The target is a DUF2262 domain-containing protein from Paenibacillus, and the sequence used may be just one domain of it. The site is a face of β-strands bordered by an acidic loop and the end of the chain. The binder is a nanobody, numbered sequentially rather than by an antibody scheme.

Target sequence: MNNVEIQDEFWGMIVKDRDIDLYTCRKLLKGEEIEVAFMPDEDDLHEVIEYAKEIFSHLEENDMAFREYAADEVLNHCREYIVEGAVITKEELANRMWIESFSVGSGKSFDLSYNDDGICGNHIIMVFVDEQGEPCGVDIAG

Starting nanobody: QVQLQESGGGLVQPGGSLRLSCAASGTFFRSFYMGWYRQAPGKERELVASIDMHGKTKYAESVEGRFTISRDNVKNTLYLQMNSLKPEDTAMYYCRDFSRESWGQGTQVTVSS

Computed backbone of the complex, before any changes:
Amino acid sequence: MNNVEIQDEFWGMIVKDRDIDLYTCRKLLKGEEIEVAFMPDEDDLHEVIEYAKEIFSHLEENDMAFREYAADEVLNHCREYIVEGAVITKEELANRMWIESFSVGSGKSFDLSYNDDGICGNHIIMVFVDEQGEPCGVDIAG
Amino acid sequence: QVQLQESGGGLVQPGGSLRLSCAASGTFFRSFYMGWYRQAPGKERELVASIDMHGKTKYAESVEGRFTISRDNVKNTLYLQMNSLKPEDTAMYYCRDFSRESWGQGTQVTVSS
């Protein structure tokens, strides 16, 4: 019936959904509040939370490789979602992306959700990342 | 803000099939998890199926093997394929976006024995 609240020294308050194995918190990343989700499934929550800290640290330093991957995929495979009249390069798209949220699942997989400054209209760009830390797909959501 | 609208319910014979849809209006959804709930008269609303943004699914034991949840992120649409329907599946079905605490208005499924 009630959500569970967990206090974490790094993440602050983490809230578990009553009905599903979803834990969420909010955290400032480069001055912007983002949402972070932990979805441990069969894994230990502590391990997922700790791995998420590694991901967060990487995003604080430099997420350009993910943004460049996503931009390349959008321009090559999802161009129909780019608003009419936009002339944009990979570099322009990548430089106008910023992260809104990320989630960490079981087996060290994770995904990143990017706002793209309206270049794809009301959609966002999702980047899927495998357990080796390599981007392995893009989806357009929204 | 964001509104969820279920459709696809109806009257069906035992053993029949229905496909429910849940569409967001006005905006796109950015949900880590989506799900279908159902509520039969006099009973509490129960989670039937859930799907995360990676496509991983979970089902209530009573529907596993018969129901399939899926999502289309570009169309902002969540689906529930219901096969081998039984009278006990009769309920109002609701979709939920777990990230936004949003609920739909519901669509009625009636399985007539």

Every structure here is computed, and every statement about binding is a prediction drawn from a modelled interface, not a measurement.

At the start, the binder's CDR1 loop stretches from the target's I20 and L22 across the strands to its terminal G142. CDR2 meets the target's D41, D111, M126 and F128, while CDR3 faces its D17, D19 and I20. Framework residues also touch the site. All mutations are in the binder, each mutant being built on the best design so far.

## Mutant 1: F28L and H54M

The predicted consequence of F28L and H54M is preserved binding. In CDR1, leucine keeps the target's N122 but lets go of H123 and G142. In CDR2, methionine still leans on the target's F128 but loses histidine's hydrogen bond to D111. The lost contacts appear to be worth little, and the starting design stays.

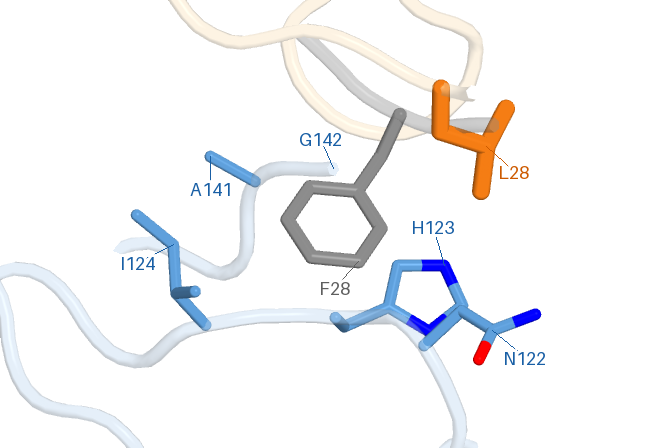
F28L beside the target's N122, H123 and G142, with the old side chain gray, the new one orange and target residues blue. Throughout, dashed lines are the polar contacts of just the one model drawn; only those that persist from model to model count as bonds in the text.

## Mutant 2: Y33N, R96E and F98L

Together, Y33N, R96E and F98L are predicted to destabilize the complex severely. Originally, Y33 in CDR1 rests against the target's I20, L22 and M39. In CDR3, R96 forms salt bridges with the target's D17 and D19, and F98 covers D17 and I20.

The mutant cannot be placed reliably, so its contacts are unknown. Putting an acid beside two aspartates while shrinking two nonpolar side chains is a plausible cause. None of these mutations is kept.

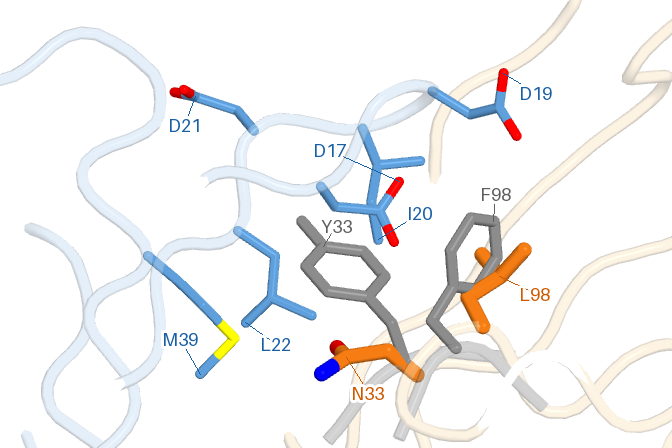
Y33N and F98L with the target's D17, D19, I20, L22 and M39.

## Mutant 3: F28Y and F98S

With F28Y and F98S, the binder is expected to bind less readily. Y28 retains the target's N122 and G142 but not H123. The small, polar S98 only grazes the target's D17, I20 and L22, which may matter more, although the two effects cannot be separated. The binder's F32 picks up the target's L22 and T24, but the mutant is set aside.

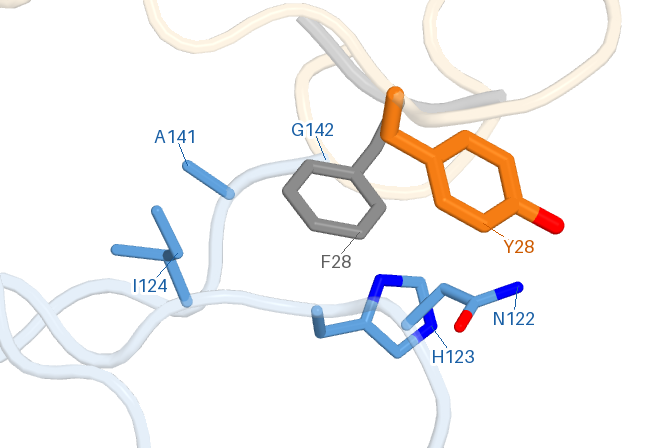
F28Y with the target's N122, H123, I124 and G142.

## Mutant 4: F98L

Against the best design so far, F98L alone ranks lower for predicted binding. Leucine holds the target's I20 but no longer reaches D17. The binder's R96 also ends up near the target's like-charged R18, and its H54 loses some contact with D111. Poorer coverage of the acidic loop may be responsible, and F98 stays.

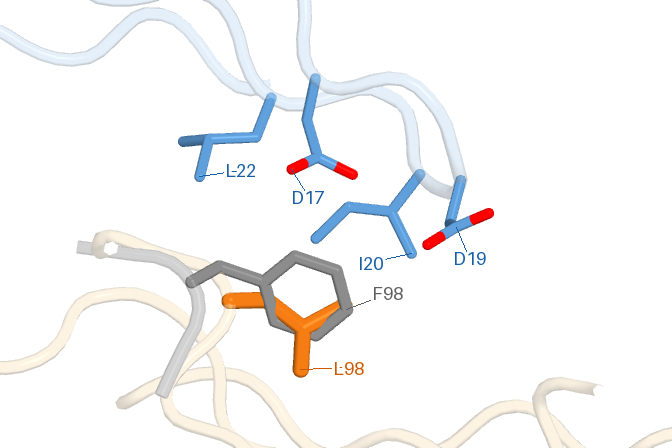
F98L with the target's D17, D19, I20 and L22.

## Mutant 5: F28W

For F28W, computed affinity is similar to that of the best design so far. The larger ring touches only the target's G142, giving up N122 and H123. Extra bulk seems to buy nothing here, and the mutation is not adopted.

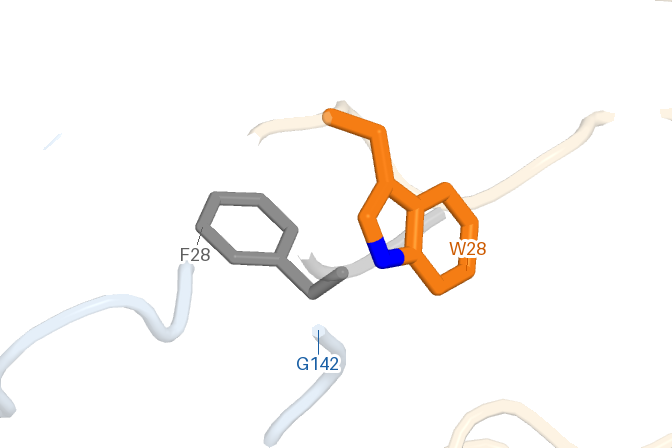
F28W near the target's G142, with the old binder laid onto the new pose.

## Mutant 6: F28I and M53K

F28I and M53K leave predicted binding about where it was. I28 touches just the target's N122. In CDR2, K53 keeps methionine's contacts with the target's D111 and M126, adding a salt bridge to D111 and a hydrogen bond to S113. Such bonds may only repay the cost of stripping water from a charged group. Neither mutation carries forward.

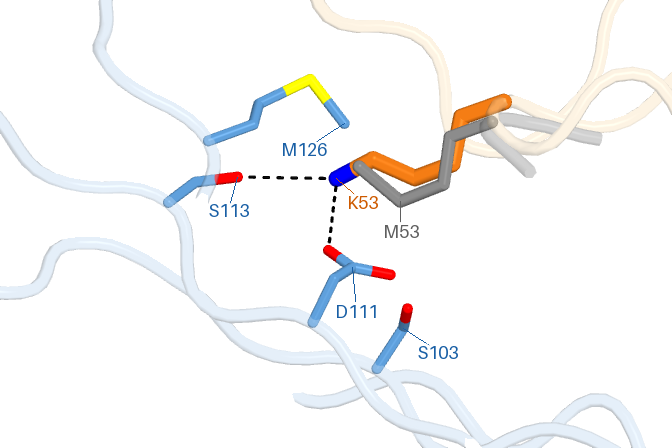
M53K with the target's D111, S113 and M126.

## Mutant 7: H54R

H54R is predicted to stabilize the complex. Like histidine, arginine lies against the target's D111 and F128, but it also forms a salt bridge with D111 and hydrogen bonds to the backbone of F110 and V129. The binder's V74 gains a backbone hydrogen bond with the target's I140.

Arginine's length and its positively charged, hydrogen-donating tip probably suit this acidic patch. This becomes the best design so far.

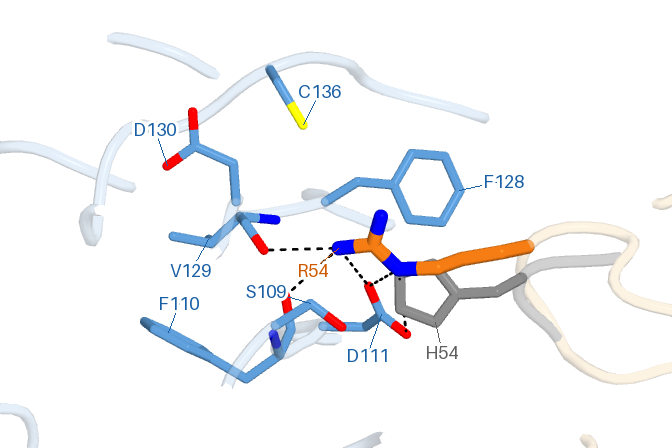
H54R with the target's F110, D111, F128 and V129.

## Mutant 8: R30P, M53I and E101D

Carrying R30P, M53I and E101D, the binder is expected to bind more readily. In CDR1, P30 gives up arginine's salt bridge to the target's E100, keeps I124 and adds M126 and A141. I53 retains the target's M126. In CDR3, E101 only brushed the target's N3, and D101 has no lasting partner.

Nearby, the binder's F29 settles against the target's E100 and I124, and its F28 exchanges I124 for a backbone hydrogen bond with G142. The binder's R54 loosens its hold on the target's D111 and V129. Proline may help shape CDR1 against a nonpolar patch, but no mutation can be credited alone. All three are kept.

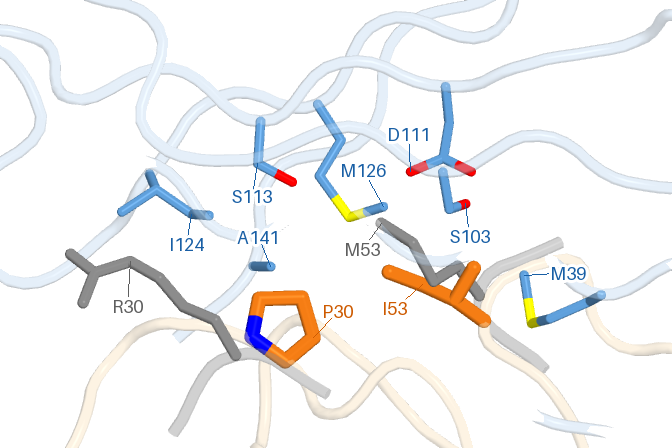
R30P and M53I with the target's D111, I124, M126 and A141.

## Mutant 9: F32L and K56D

The F32L and K56D mutant ranks far below the best design so far in predicted binding. F32 in CDR1 spans the target's E35, A37, S101 and S103, whereas leucine reaches only S103. The binder's F28 and F29 lose contacts too. In CDR2, D56 abandons lysine's salt bridge to the target's D41 and may be repelled by that acid. Both mutations are dropped.

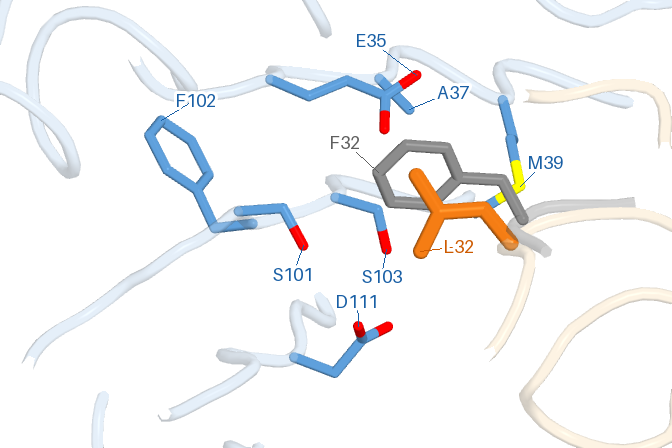
F32L with the target's E35, A37, S101 and S103.

## Mutant 10: F28I and F29I

With F28I and F29I, computed affinity is higher. I28 loses the backbone hydrogen bond to the target's G142 but nestles against N122, I124 and G142. I29 keeps the target's E100 and I124. The binder's F32 gains the target's V36, and its N73 gains M126.

Compact, branched side chains may let CDR1 seat better. F28I brought no evident gain in mutant 6, so the benefit could depend on I29 or on the changed surroundings. The pair joins the best design so far.

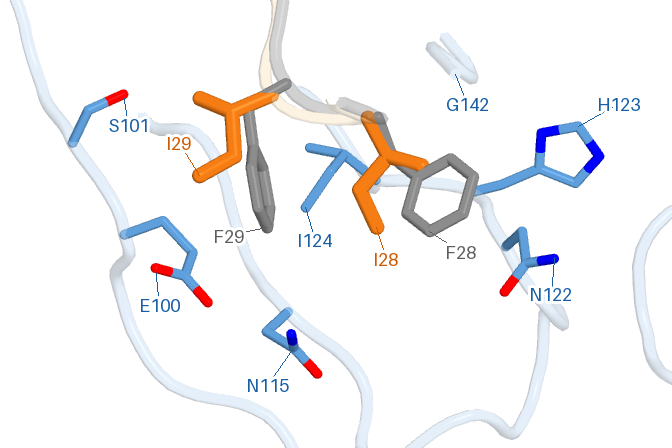
F28I and F29I with the target's E100, N122, I124 and G142.

## Mutant 11: I29K, D52Y and R96N

The predicted effect of I29K, D52Y and R96N is weakened binding. K29 stays on the target's I124 and forms a salt bridge with E100. In CDR2, where aspartate hardly reached the target's M39, Y52 rests against it and hydrogen bonds to S103 and D111.

However, N96 loses the salt bridges to the target's D17 and D19, the binder shifts, and its I28 comes away from the surface. These losses seem to outweigh the new bonds, and the mutant is discarded.

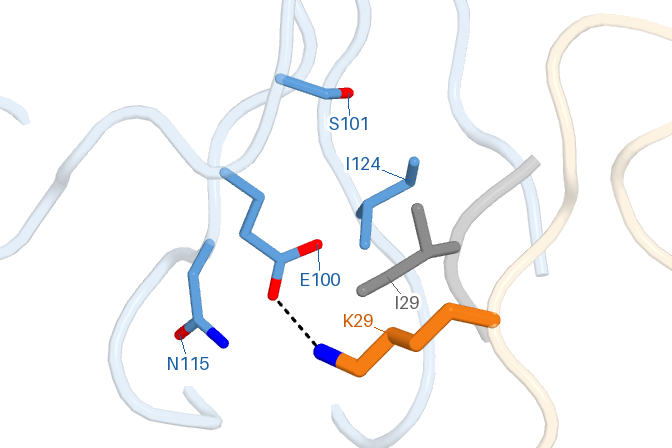
I29K with the target's E100, S101 and I124.

## Mutant 12: R54D, K56N and D101W

R54D, K56N and D101W are predicted to destabilize the complex greatly. D54 gives up arginine's contact with the target's F128 and its hydrogen bond to the F110 backbone, and puts a negative charge near D111. N56 loses the salt bridge to the target's D41, while W101 merely skims N3. Repulsion at position 54 is a likely contributor, though it is not isolated. Nothing is retained.

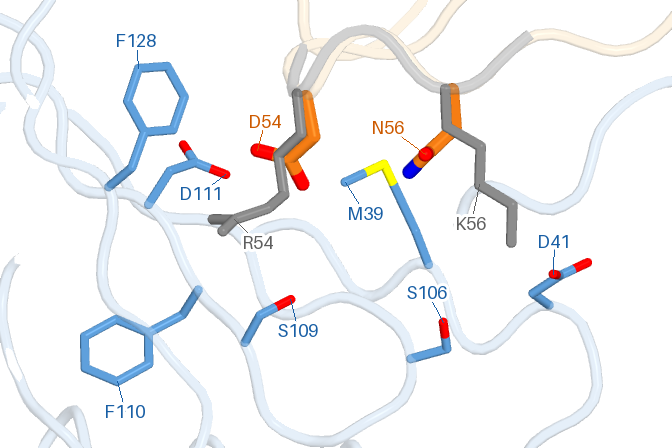
R54D and K56N with the target's D41, F110, D111 and F128.

## Mutant 13: I28L, F32W and K58N

After I28L, F32W and K58N, the binder is expected to bind less readily. L28 keeps only the target's N122. W32 leaves the target's E35 and V36 and extends to D111, S113 and M126, while the binder's I29 slips off I124. In CDR2, N58 loses lysine's salt bridge to the target's D41. Either a disturbed CDR1 or the missing charge could explain the decline, and the mutant is passed over.

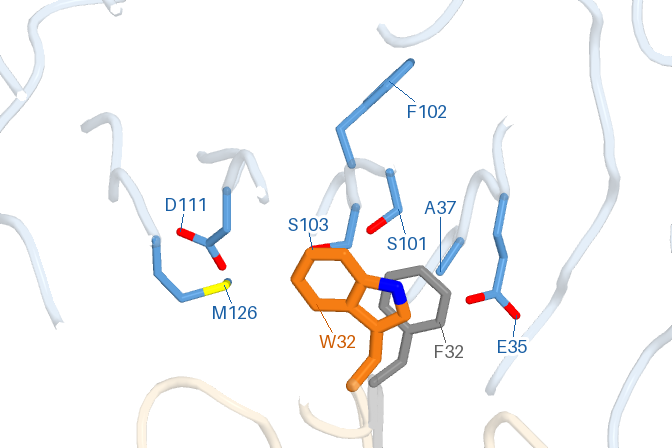
F32W with the target's E35, A37, S103, D111 and M126.

## Mutant 14: F32P

F32P ranks about level with the best design so far for predicted binding. Proline replaces the ring's broad contact across the strands with just the target's A37 and M39. The binder's I29 and P30 both lose the target's I124, although its R100 gains a salt bridge with E35. The contacts do not readily explain why so much change costs so little. F32 stays.

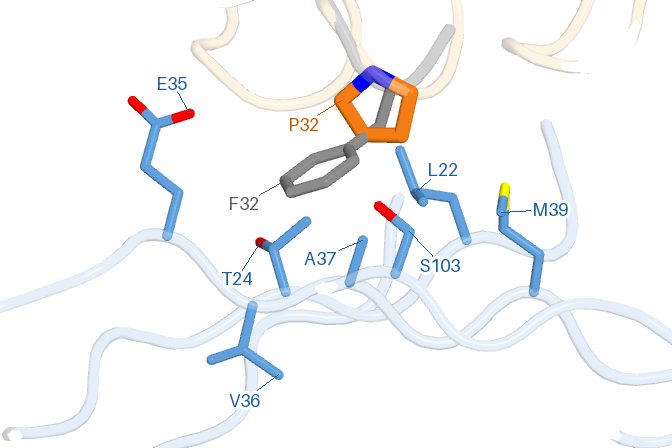
F32P with the target's E35, V36, A37, M39 and S103.

## Mutant 15: I28N

For I28N, computed affinity is again similar. Asparagine leaves the target's N122 and G142 and only brushes E100 and I124, while the binder's I29, P30 and F32 rearrange their contacts. Position 28 seems to tolerate even a polar side chain, but I28 remains.

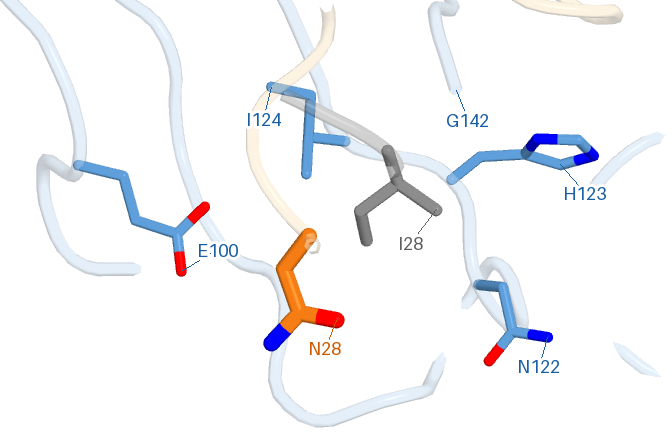
I28N with the target's E100, N122, I124 and G142.

## Mutant 16: F98I

F98I is predicted to preserve binding. Isoleucine keeps the target's D17 and I20 and adds L22. Elsewhere, the binder's R100 pairs with the target's E35, and its I29 loses I124. Leucine missed D17 in mutant 4, so coverage of this loop may matter more than aromaticity, though the backgrounds differ. F98 is retained.

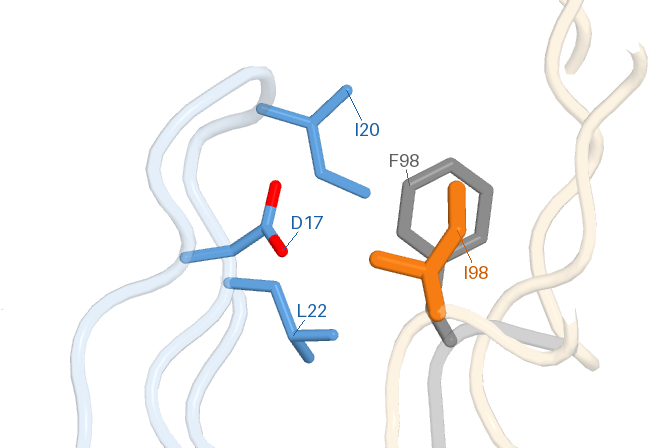
F98I with the target's D17, I20 and L22.

## Mutant 17: K56S

K56S leaves the predicted stability of the complex essentially unchanged. Serine loses the salt bridge to the target's D41 and finds no replacement, perhaps harmlessly because the binder's K58 also pairs with D41. Losing this bridge therefore seems insufficient to explain mutants 9 and 12. K56 stays.

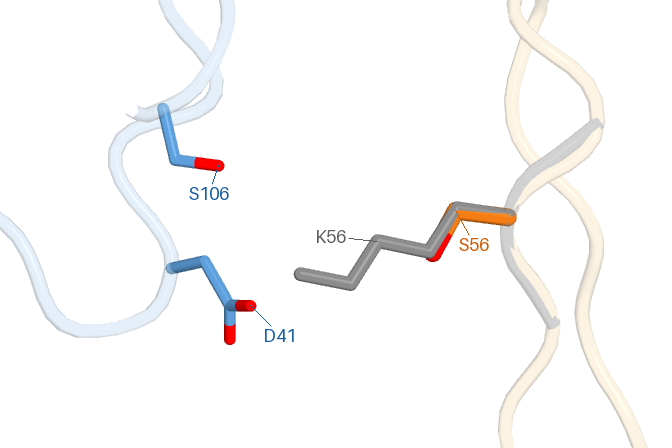
K56S with the target's D41 and S106.

## Mutant 18: I29K, F32T and Y33W

With I29K, F32T and Y33W, the binder is expected to bind less readily. K29 stays on the target's I124 but trades E100 for a salt bridge with E35. T32 touches only the target's M39, while W33 keeps tyrosine's partners, I20, L22 and M39. The binder's I28, P30 and N73 each lose some contact. Since proline was tolerated at 32, a smaller side chain there is an incomplete explanation, and wider loosening of CDR1 may contribute. The mutant is not kept.

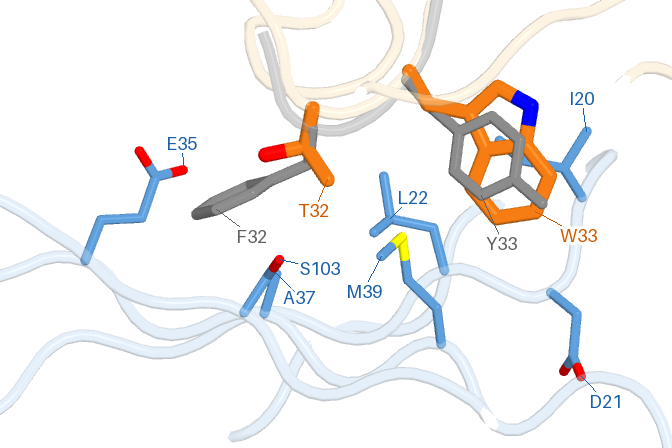
F32T and Y33W with the target's I20, L22, E35, A37 and M39.

## What this target wants

The best design overall is mutant 10, carrying F28I, F29I, R30P, M53I, H54R and E101D. Its interface is modelled with confidence, and it is predicted to bind far better than the starting design.

Final sequence: QVQLQESGGGLVQPGGSLRLSCAASGTIIPSFYMGWYRQAPGKERELVASIDIRGKTKYAESVEGRFTISRDNVKNTLYLQMNSLKPEDTAMYYCRDFSRDSWGQGTQVTVSS

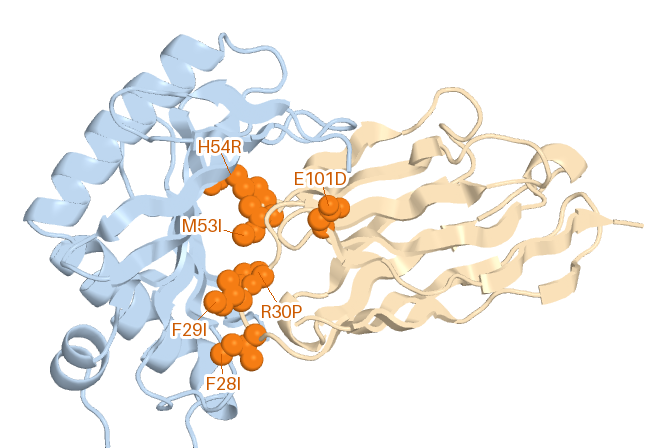
The final complex, with the target pale blue, the binder pale orange and side chains that differ from the start as orange spheres.

The predictions favor positive charge facing the target's acids. The clearest case is arginine at binder position 54, beside the target's F110, D111 and F128. The binder's R96, facing D17 and D19, and K58, facing D41, also look worth keeping, though they were only changed alongside other residues. Its K56 appears dispensable.

They also favor compact nonpolar residues at binder positions 29, 30 and 53, over the target's I124 and M126. Position 33 suits an aromatic ring against the target's I20, L22 and M39, and 98 suits phenylalanine or isoleucine covering D17 and I20. Position 32 accepts phenylalanine or proline, and 28 is permissive. The binder's framework residues Y37, N73 and V74 hydrogen bond to the target's D19 and final residues, but remain untested.

The predictions argue against leucine at binder position 98 and, less directly, against serine there, lysine at 29 and acids at 54, 56 or 96. They do not reliably reward an added salt bridge or hydrogen bond, especially when the surrounding nonpolar contacts loosen.